The target is a hydrogenase maturation protease from Pseudomonadota: MDTAIICVGNALIPGDDLGHRVYEFLAGQAIPGGVVVIDGGLKGIDLLPLVEGRKRVVFVDAVAGFGPPGEVVILDRETAASGAGPYDHGAGLPYLLRLLPFVCETPVPECLVVGAEGPAHPSVVRATATASLEVAIHGCS

The starting binder is a 115-residue nanobody: QLQLVESGGGLVQAGGSMRLSCAASRNVRGYIMGWHRQAPGKQRELVAKIFLKFTDYADSVKGRFTISRDNTKNTVYLQMNSLKVEDTAVYYCAAQALAGKETYWGQGTQVTVSS

This is the structural model for those sequences.
Amino acid sequence: MDTAIICVGNALIPGDDLGHRVYEFLAGQAIPGGVVVIDGGLKGIDLLPLVEGRKRVVFVDAVAGFGPPGEVVILDRETAASGAGPYDHGAGLPYLLRLLPFVCETPVPECLVVGAEGPAHPSVVRATATASLEVAIHGCS
Amino acid sequence: QLQLVESGGGLVQAGGSMRLSCAASRNVRGYIMGWHRQAPGKQRELVAKIFLKFTDYADSVKGRFTISRDNTKNTVYLQMNSLKVEDTAVYYCAAQALAGKETYWGQGTQVTVSS
């Protein structure tokens, strides 16, 4: 699969479970050919084998500081990697994104982050999942 | 909070062209961006909207107007060709969140088309 949607975050922590909720939502959808949806959980740097060699990766994660709570944002790798401090309990997605140019043995995939701040209400999950599919299929340009 | 600032309006002859710009104060990729217009004595109407690659236009402007965006500049454009006197209005940039109810508006820019 040339394109992956990798949902990340801690499913057990309110405010950090958006990625897991989107994964569950997408598991019930027909997914276009060439796109794989992955439950990335808390793997952090262990996501690298799932990222390397692809043309595009869309990460789905709870984010903060990029818009008001409940509003979906779509970030390029540089913006997401330069984010202020950790969003949760460890080396998170920004850390992985900063490492990719140094640790990938293949060309770094086009990486986008789709997410929102705050509680993962059903309407936010649906909007985030829809945006993630659109970005995965068509890119962000 | 999101600030939108329009520019590029002014006076133009019928048949002419003009490009409007809307500069956003932060990343707007996740928003439905749009242009609306309000002519004197009329209600504000949608002119064009864009989300990712998808665009949509009011029937009265199809084939003449093109909405586009430059995500590196957080800017949305409206290219207006074959302008008519009926296109005279204040043009407003809008950003609508995918979830929630918030719509952000710019201050508006006057477009006047003279015959």
């Amino acid at each position: 699969m040339d394109t992956a949607i990798i949902c990340v975050g801690n499913a057990l922590i309110p405010g950090d479970d958006l990625g897991h909720r989107v994964y569950e939502f997408l598991a019930g959808q027909a997914i276009p050919g060439g796109v794989v949806v992955i439950d990335g959980g808390l793997k952090g740097i262990d996501l690298l084998p799932l990222v390397e060699g692809r043309k595009r990766v869309v990460f789905v994660d709870a984010v903060a500081g990029f818009g008001p709570p409940g509003e979906v944002v779509i970030l390029d790798r540089e913006t997401a990697a330069s984010g202020a401090g950790p969003y949760d309990h460890g080396a998170g997605l920004p850390y992985l994104l900063r490492l990719l140019p140094f640790v990938c043995e293949t060309p770094v995939p086009e990486c986008l982050v789709v997410g929102a701040e705050g509680p993962a209400h059903p309407s936010v999950v649906r909007a985030t999942a829809t945006a993630s599919l659109e970005v995965a299929i068509h890119g962000c340009s | 909070q999101l600030q939108l600032v329009e520019s590029g309006g002014g006076l133009v002859q019928a048949g002419g062209s003009m490009r409007l710009s809307c500069a956003a104060s932060r990343n707007v990729r996740g928003y439905i961006m749009g242009w609306h217009r309000q002519a004197p004595g009329k209600q504000r109407e949608l002119v064009a909207k864009i989300f990712l690659k998808f665009t949509d236009y009011a029937d009265s402007v199809k084939g003449r107007f093109t909405i586009s965006r430059d995500n590196t500049k957080n800017t949305v454009y409206l290219q207006m060709n074959s302008l008519k006197v009926e296109d005279t209005a204040v043009y407003y940039c809008a950003a609508q969140a995918l979830a929630g109810k918030e719509t952000y508006w710019g201050q508006g820019t006057q477009v006047t088309v003279s015959s």

The site on the target spans a loop carrying Pro68, Glu71 and Val72, a strand from Ile74 to Asp76, and a helix face running from Ser123 to His138, with Cys140 just beyond. At the start, the binder's CDR1 lies along the loop and strand, CDR2 meets the far end of the helix, and CDR3 reaches the loop and the near end of the helix. Numbering is sequential along each chain and follows no antibody scheme. All structures and binding effects here are computed, not measured.

## Trial 1: Leu52Ile

We begin with Leu52Ile in CDR2, which is predicted to enhance binding. Leucine rests against target Glu134 and Val135, while isoleucine keeps only Glu134. Elsewhere, binder Phe51 settles onto target Ala131 and Glu134, and binder Asn71 gains a hydrogen bond to the backbone of target Ser141. The β-branched side chain may seat the loop better against the helix. This variant becomes the current lead.

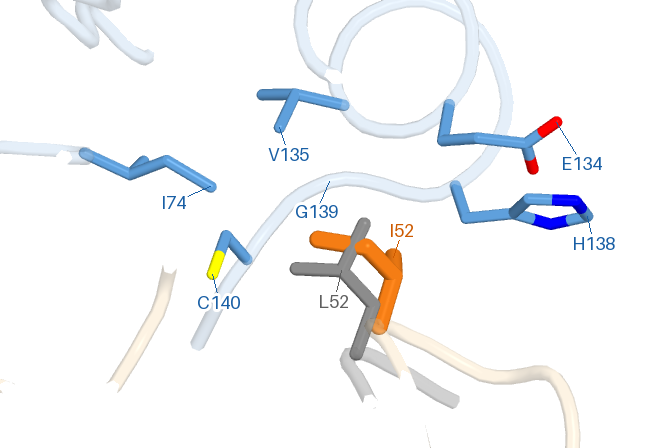
Leu52Ile near target Glu134 and Val135, with the old side chain gray, the new one orange and target residues blue. Throughout, dashed lines are the polar contacts of just the one model drawn; the discussion ignores those that don't recur across predictions.

## Trial 2: Tyr31Phe

Following Tyr31Phe in CDR1, the complex is predicted to be far less stable. Tyrosine lies against target Glu71 and hydrogen-bonds to it, and the phenylalanine variant cannot be placed reliably. The hydroxyl seems to matter in this particular background, so the lead keeps it.

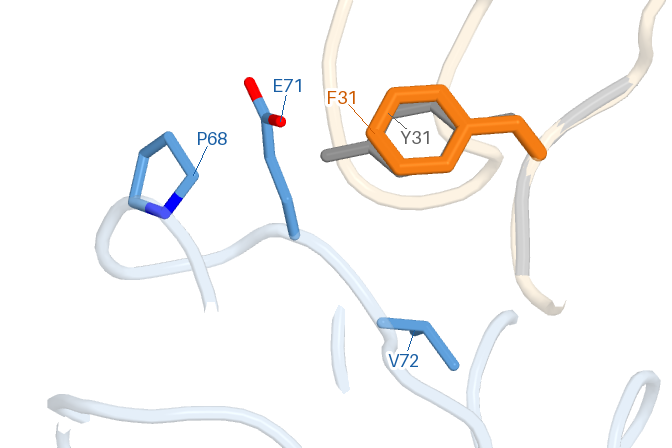
Tyr31Phe overlaid on the lead's pose, beside target Pro68, Glu71 and Val72.

## Trial 3: Ile52Val

After Ile52Val, the nanobody is expected to bind much more loosely. Isoleucine touches target Glu134, whereas valine yields no dependable binding mode. Valine is also β-branched but is one carbon smaller than isoleucine or leucine, so the position probably needs bulk as well as shape. Ile52 stays.

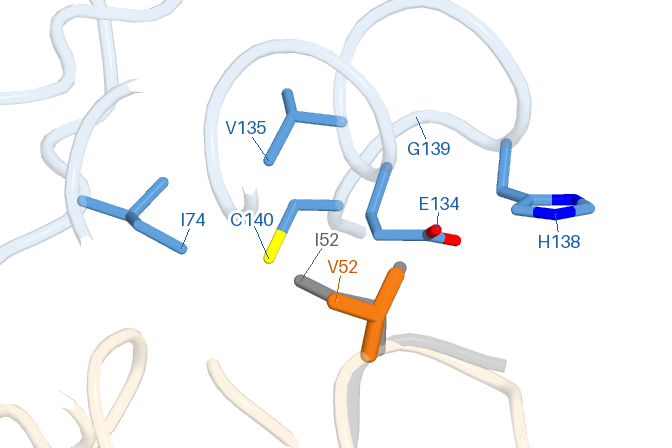
Ile52Val overlaid on the lead's pose, near target Glu134, Val135 and His138.

## Trial 4: Phe54Ser

For Phe54Ser in CDR2, the prediction is stronger binding. In the current lead, the ring has no persistent partner on the target. Serine hydrogen-bonds to target Glu134, and binder Lys53 gains a hydrogen bond to the backbone of target His138. A small hydroxyl plausibly suits the carboxylate better than an idle ring does. Ser54 is carried forward with Ile52.

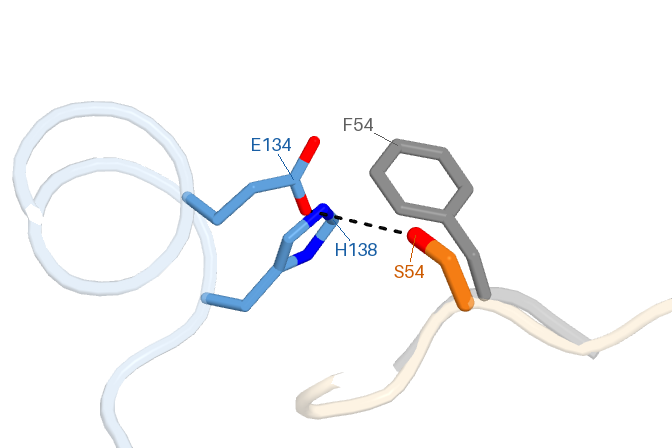
Phe54Ser beside target Glu134 and His138.

## Trial 5: Arg26Met

With Arg26Met in CDR1, the modelled complex is less stable. The lead's arginine leans on target Pro68 and forms a salt bridge with Glu71, while methionine only grazes Pro68. A long neutral chain apparently cannot stand in for the positive charge, and Arg26 is kept.

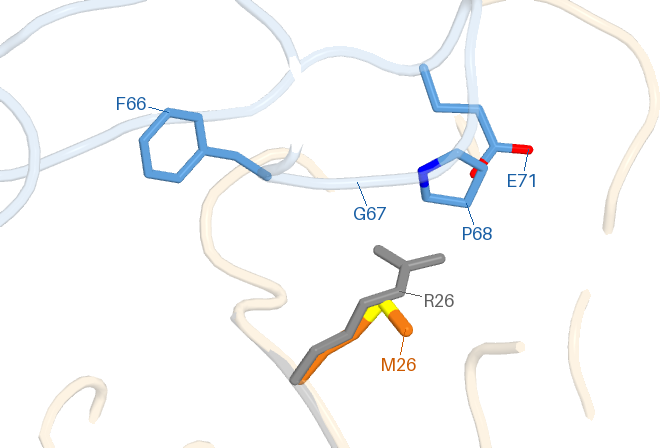
Arg26Met beside target Phe66, Pro68 and Glu71.

## Trial 6: Arg29Phe/Leu98Phe

After Arg29Phe/Leu98Phe, predicted binding is far looser. In CDR1, Arg29 lies across target Ile74 and Cys140 and pairs with Asp76; in CDR3, Leu98 sits on target Ala127. The double mutant has no trustworthy pose, so the contacts cannot tell us which change is responsible. Neither is retained.

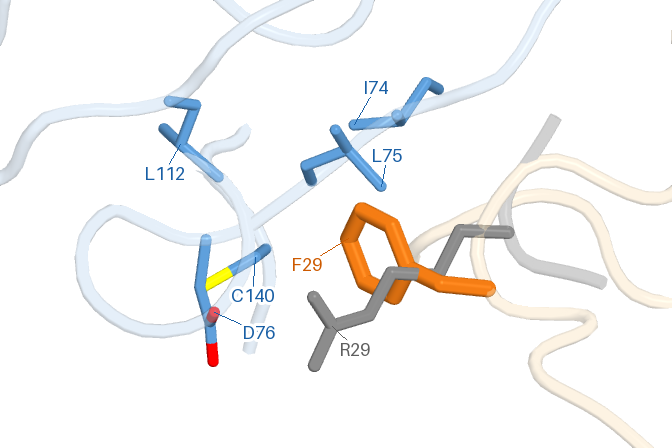
Arg29Phe near target Ile74, Asp76 and Cys140.

## Trial 7: Tyr31Arg/Tyr104Phe

Next is Tyr31Arg/Tyr104Phe, which sharply reduces computed binding. Both tyrosines, one in CDR1 and one in CDR3, press against target Glu71 and hydrogen-bond to it. Arg31 makes a salt bridge there, but Phe104 has no lasting contact, and binder Ala97 also leaves Glu71. One new charge pair seems not to repay the lost enclosure of the glutamate. The lead is unchanged.

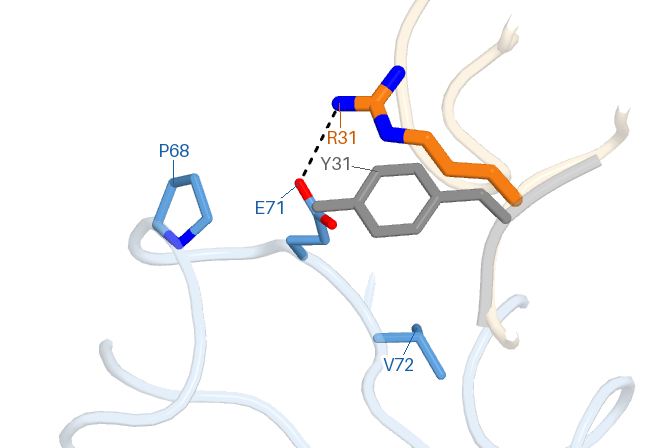
Tyr31Arg beside target Pro68, Glu71 and Val72.

## Trial 8: Arg29Phe

Following Arg29Phe alone, the complex is predicted to be less stable. The ring preserves the contacts with target Ile74 and Cys140 but gives up the Asp76 salt bridge, suggesting that arginine's polar tip contributes. The loss is smaller than in trial 6, so Leu98Phe probably adds its own penalty there. Arg29 remains.

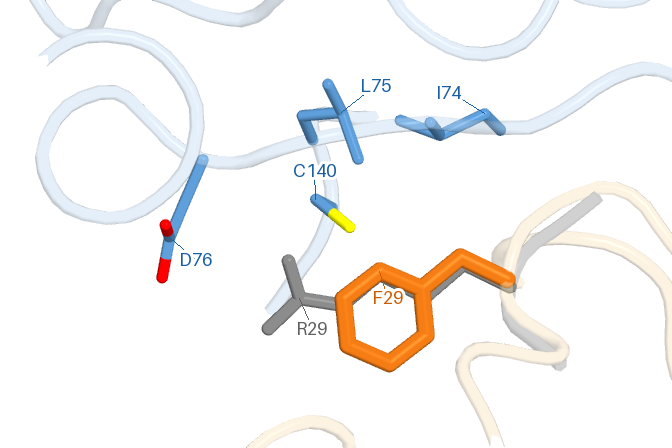
Arg29Phe with target Ile74, Leu75, Asp76 and Cys140.

## Trial 9: Asn27Tyr

After Asn27Tyr in CDR1, the binder is expected to hold far more weakly. Asparagine hydrogen-bonds to the backbone of target Ile74, and with tyrosine no convincing complex emerges. Bonding to a strand's backbone demands close geometry, which a bulky phenol probably cannot reproduce. The lead keeps Asn27.

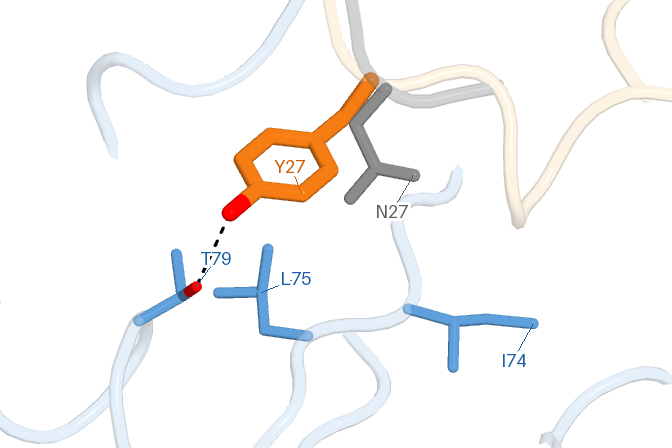
Asn27Tyr near target Ile74, Leu75 and Thr79.

## Trial 10: Arg29Met/Gly30Leu

The prediction for Arg29Met/Gly30Leu is greatly reduced binding. In the lead, Arg29 engages target Ile74, Asp76 and Cys140, and Gly30 just brushes target Val72 and Ile74. The variant's placement is uncertain. Lost charge, crowding by leucine or both could be responsible, and the pair is dropped.

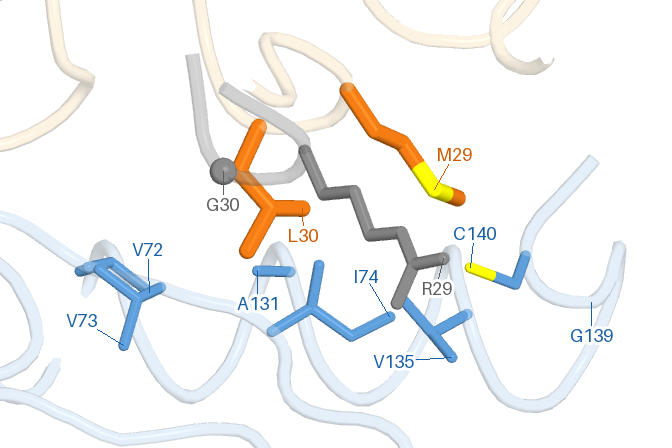
Arg29Met/Gly30Leu near target Val72, Ile74 and Cys140.

## Trial 11: Ser54Pro

With Ser54Pro, the computed complex loses stability. Proline cannot donate serine's hydrogen bond to target Glu134 and finds no regular partner. Binder Phe51 gains contact with target Ile74, and binder Ile52 with target His138 and Cys140. However, binder Lys53 loses its backbone bond to His138, and binder Leu98 and Tyr104 lose their packing against target Ala127 and Glu71, respectively. This looks like an unfavorable shift of the whole binder, and Ser54 stays.

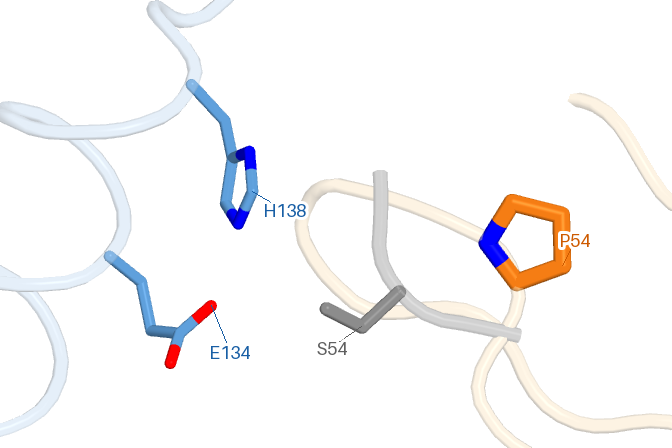
Ser54Pro beside target Glu134 and His138.

## Trial 12: Ala99Ser

After Ala99Ser in CDR3, the nanobody is predicted to bind about as before. Serine keeps alanine's contact with target Val124 and adds a hydrogen bond to the backbone of target Gly70. That bond may merely repay the cost of stripping water from the hydroxyl. The current lead retains Ala99.

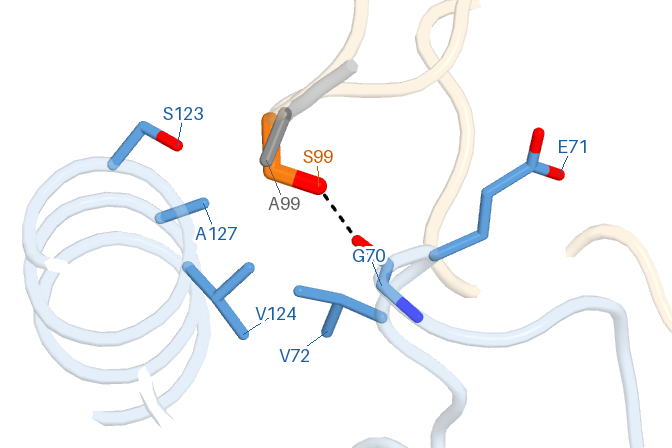
Ala99Ser near target Gly70 and Val124.

## Trial 13: Tyr31Leu/Leu98His

Turning to Tyr31Leu/Leu98His, we see much weaker predicted binding. Leu31 still touches target Glu71, without tyrosine's hydrogen bond, and His98 takes over leucine's contact with target Ala127. The rest of CDR3 loosens: Ala97 leaves target Glu71, Tyr104 loses its hydrogen bond there, and Ala99 leaves target Val124. Either mutation could drive this, and neither is kept.

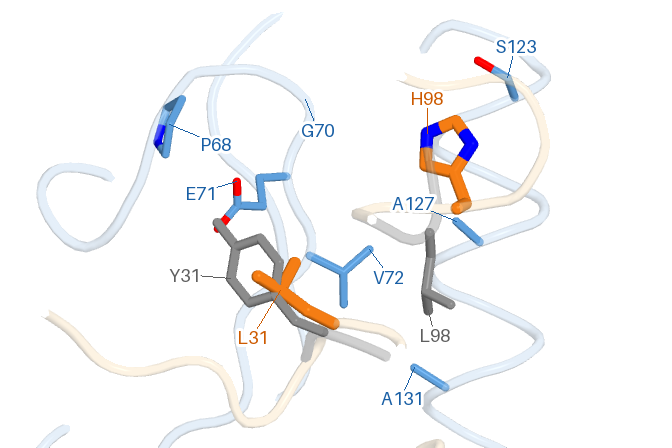
Tyr31Leu/Leu98His near target Glu71, Val72 and Ala127.

## Trial 14: Tyr31Phe/Gly100Thr

Following Tyr31Phe/Gly100Thr, the modelled complex is more stable. Phe31 stays against target Glu71 without the hydrogen bond. In CDR3, Thr100 lightly touches target Gly70, where glycine has no consistent contact, while binder Ala97 and Tyr104 both let go of Glu71. These contacts do not explain the gain.

Tyr31Phe alone fares badly in trial 2, but that variant has neither Ser54 nor Thr100. Threonine might stiffen CDR3, or Ser54 might make the tyrosine hydroxyl dispensable; no variant separates these possibilities. Both mutations enter the current lead.

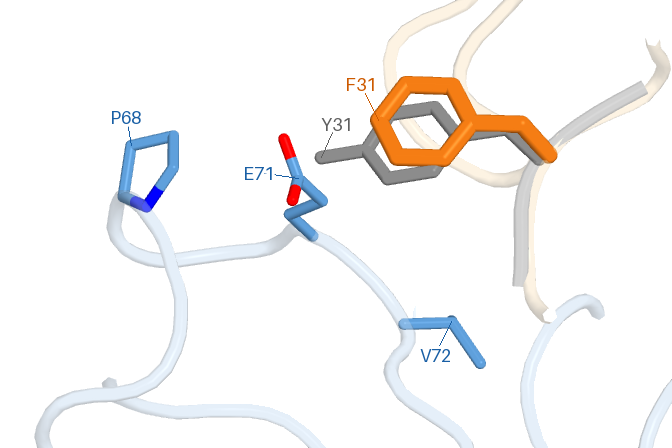
Tyr31Phe beside target Pro68, Glu71 and Val72.

## Trial 15: Phe51Arg

After Phe51Arg in CDR2, binding is expected to be far looser. Phenylalanine covers target Ala131 and Glu134, and the arginine variant finds no reliable position. Despite the nearby acid, this patch seems to prefer a flat, nonpolar partner for the alanine methyl and the glutamate's methylenes. Phe51 is retained.

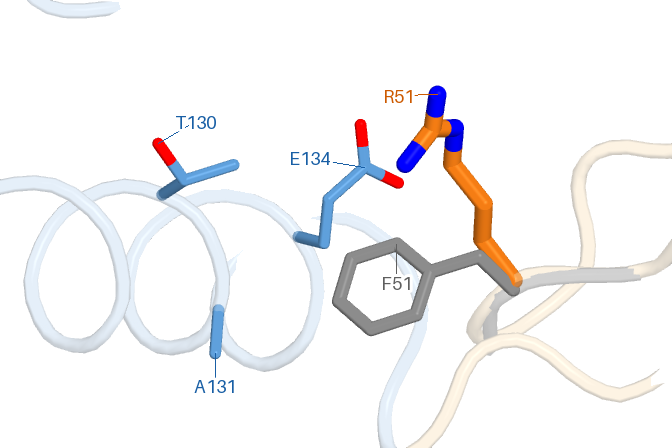
Phe51Arg overlaid on the lead's pose, beside target Thr130, Ala131 and Glu134.

## Trial 16: Gly30Leu

For Gly30Leu alone, the computed result is a large loss of binding. Glycine skims target Val72 and Ile74, and leucine leaves the pose unresolved, as in trial 10. There may be no room for the side chain, or CDR1 may need glycine's backbone freedom. Gly30 stays.

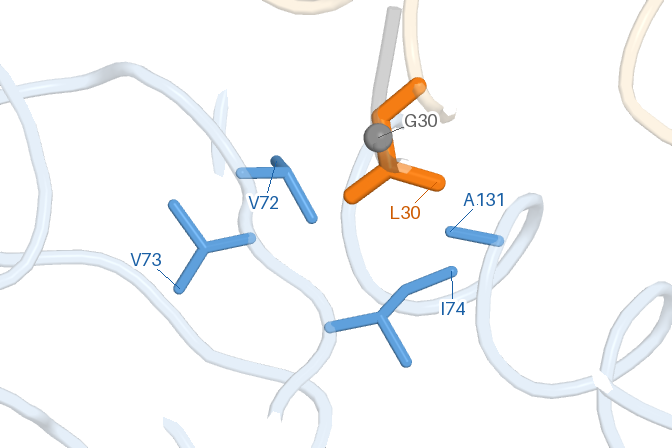
Gly30Leu near target Val72, Ile74 and Ala131.

## The resulting design

The best design carries Tyr31Phe/Leu52Ile/Phe54Ser/Gly100Thr. It has a confidently modelled interface and is predicted to bind far better than the start.

Its sequence is: QLQLVESGGGLVQAGGSMRLSCAASRNVRGFIMGWHRQAPGKQRELVAKIFIKSTDYADSVKGRFTISRDNTKNTVYLQMNSLKVEDTAVYYCAAQALATKETYWGQGTQVTVSS

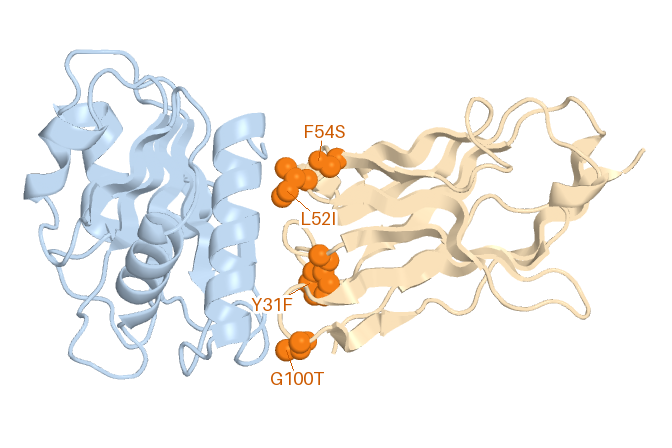
The whole final complex, with the target pale blue, the binder pale orange and the side chains that differ from the start as orange spheres.

## What this target wants

Along the target's loop and strand, the predictions favor a positive charge at binder position 26 for target Glu71, a compact amide at 27 for the Ile74 backbone, and glycine at 30. Binder Arg29 offers both a long stem for target Ile74 and Cys140 and a polar tip, which pairs with Asp76 in earlier leads and bonds to the Cys140 backbone in the final one. Binder position 31 does best with an aromatic ring against Glu71, with phenylalanine favored only alongside Ser54 and Thr100.

Along the helix, they favor binder Phe51 over target Ala131 and Glu134, Ile52 and the small hydroxyl of Ser54 against Glu134, and Lys53 at target His138. In CDR3, the nonpolar Leu98 and Ala99 cover target Ala127 and Val124, and serine is tolerated at 99.

The predictions argue against bulk at binder positions 27 and 30, nonpolar replacements for the arginines at 26 and 29, arginine at 51, valine at 52 and proline at 54. An added hydrogen bond or salt bridge does not by itself mean better predicted binding, so each mutation is best judged in the design that will carry it.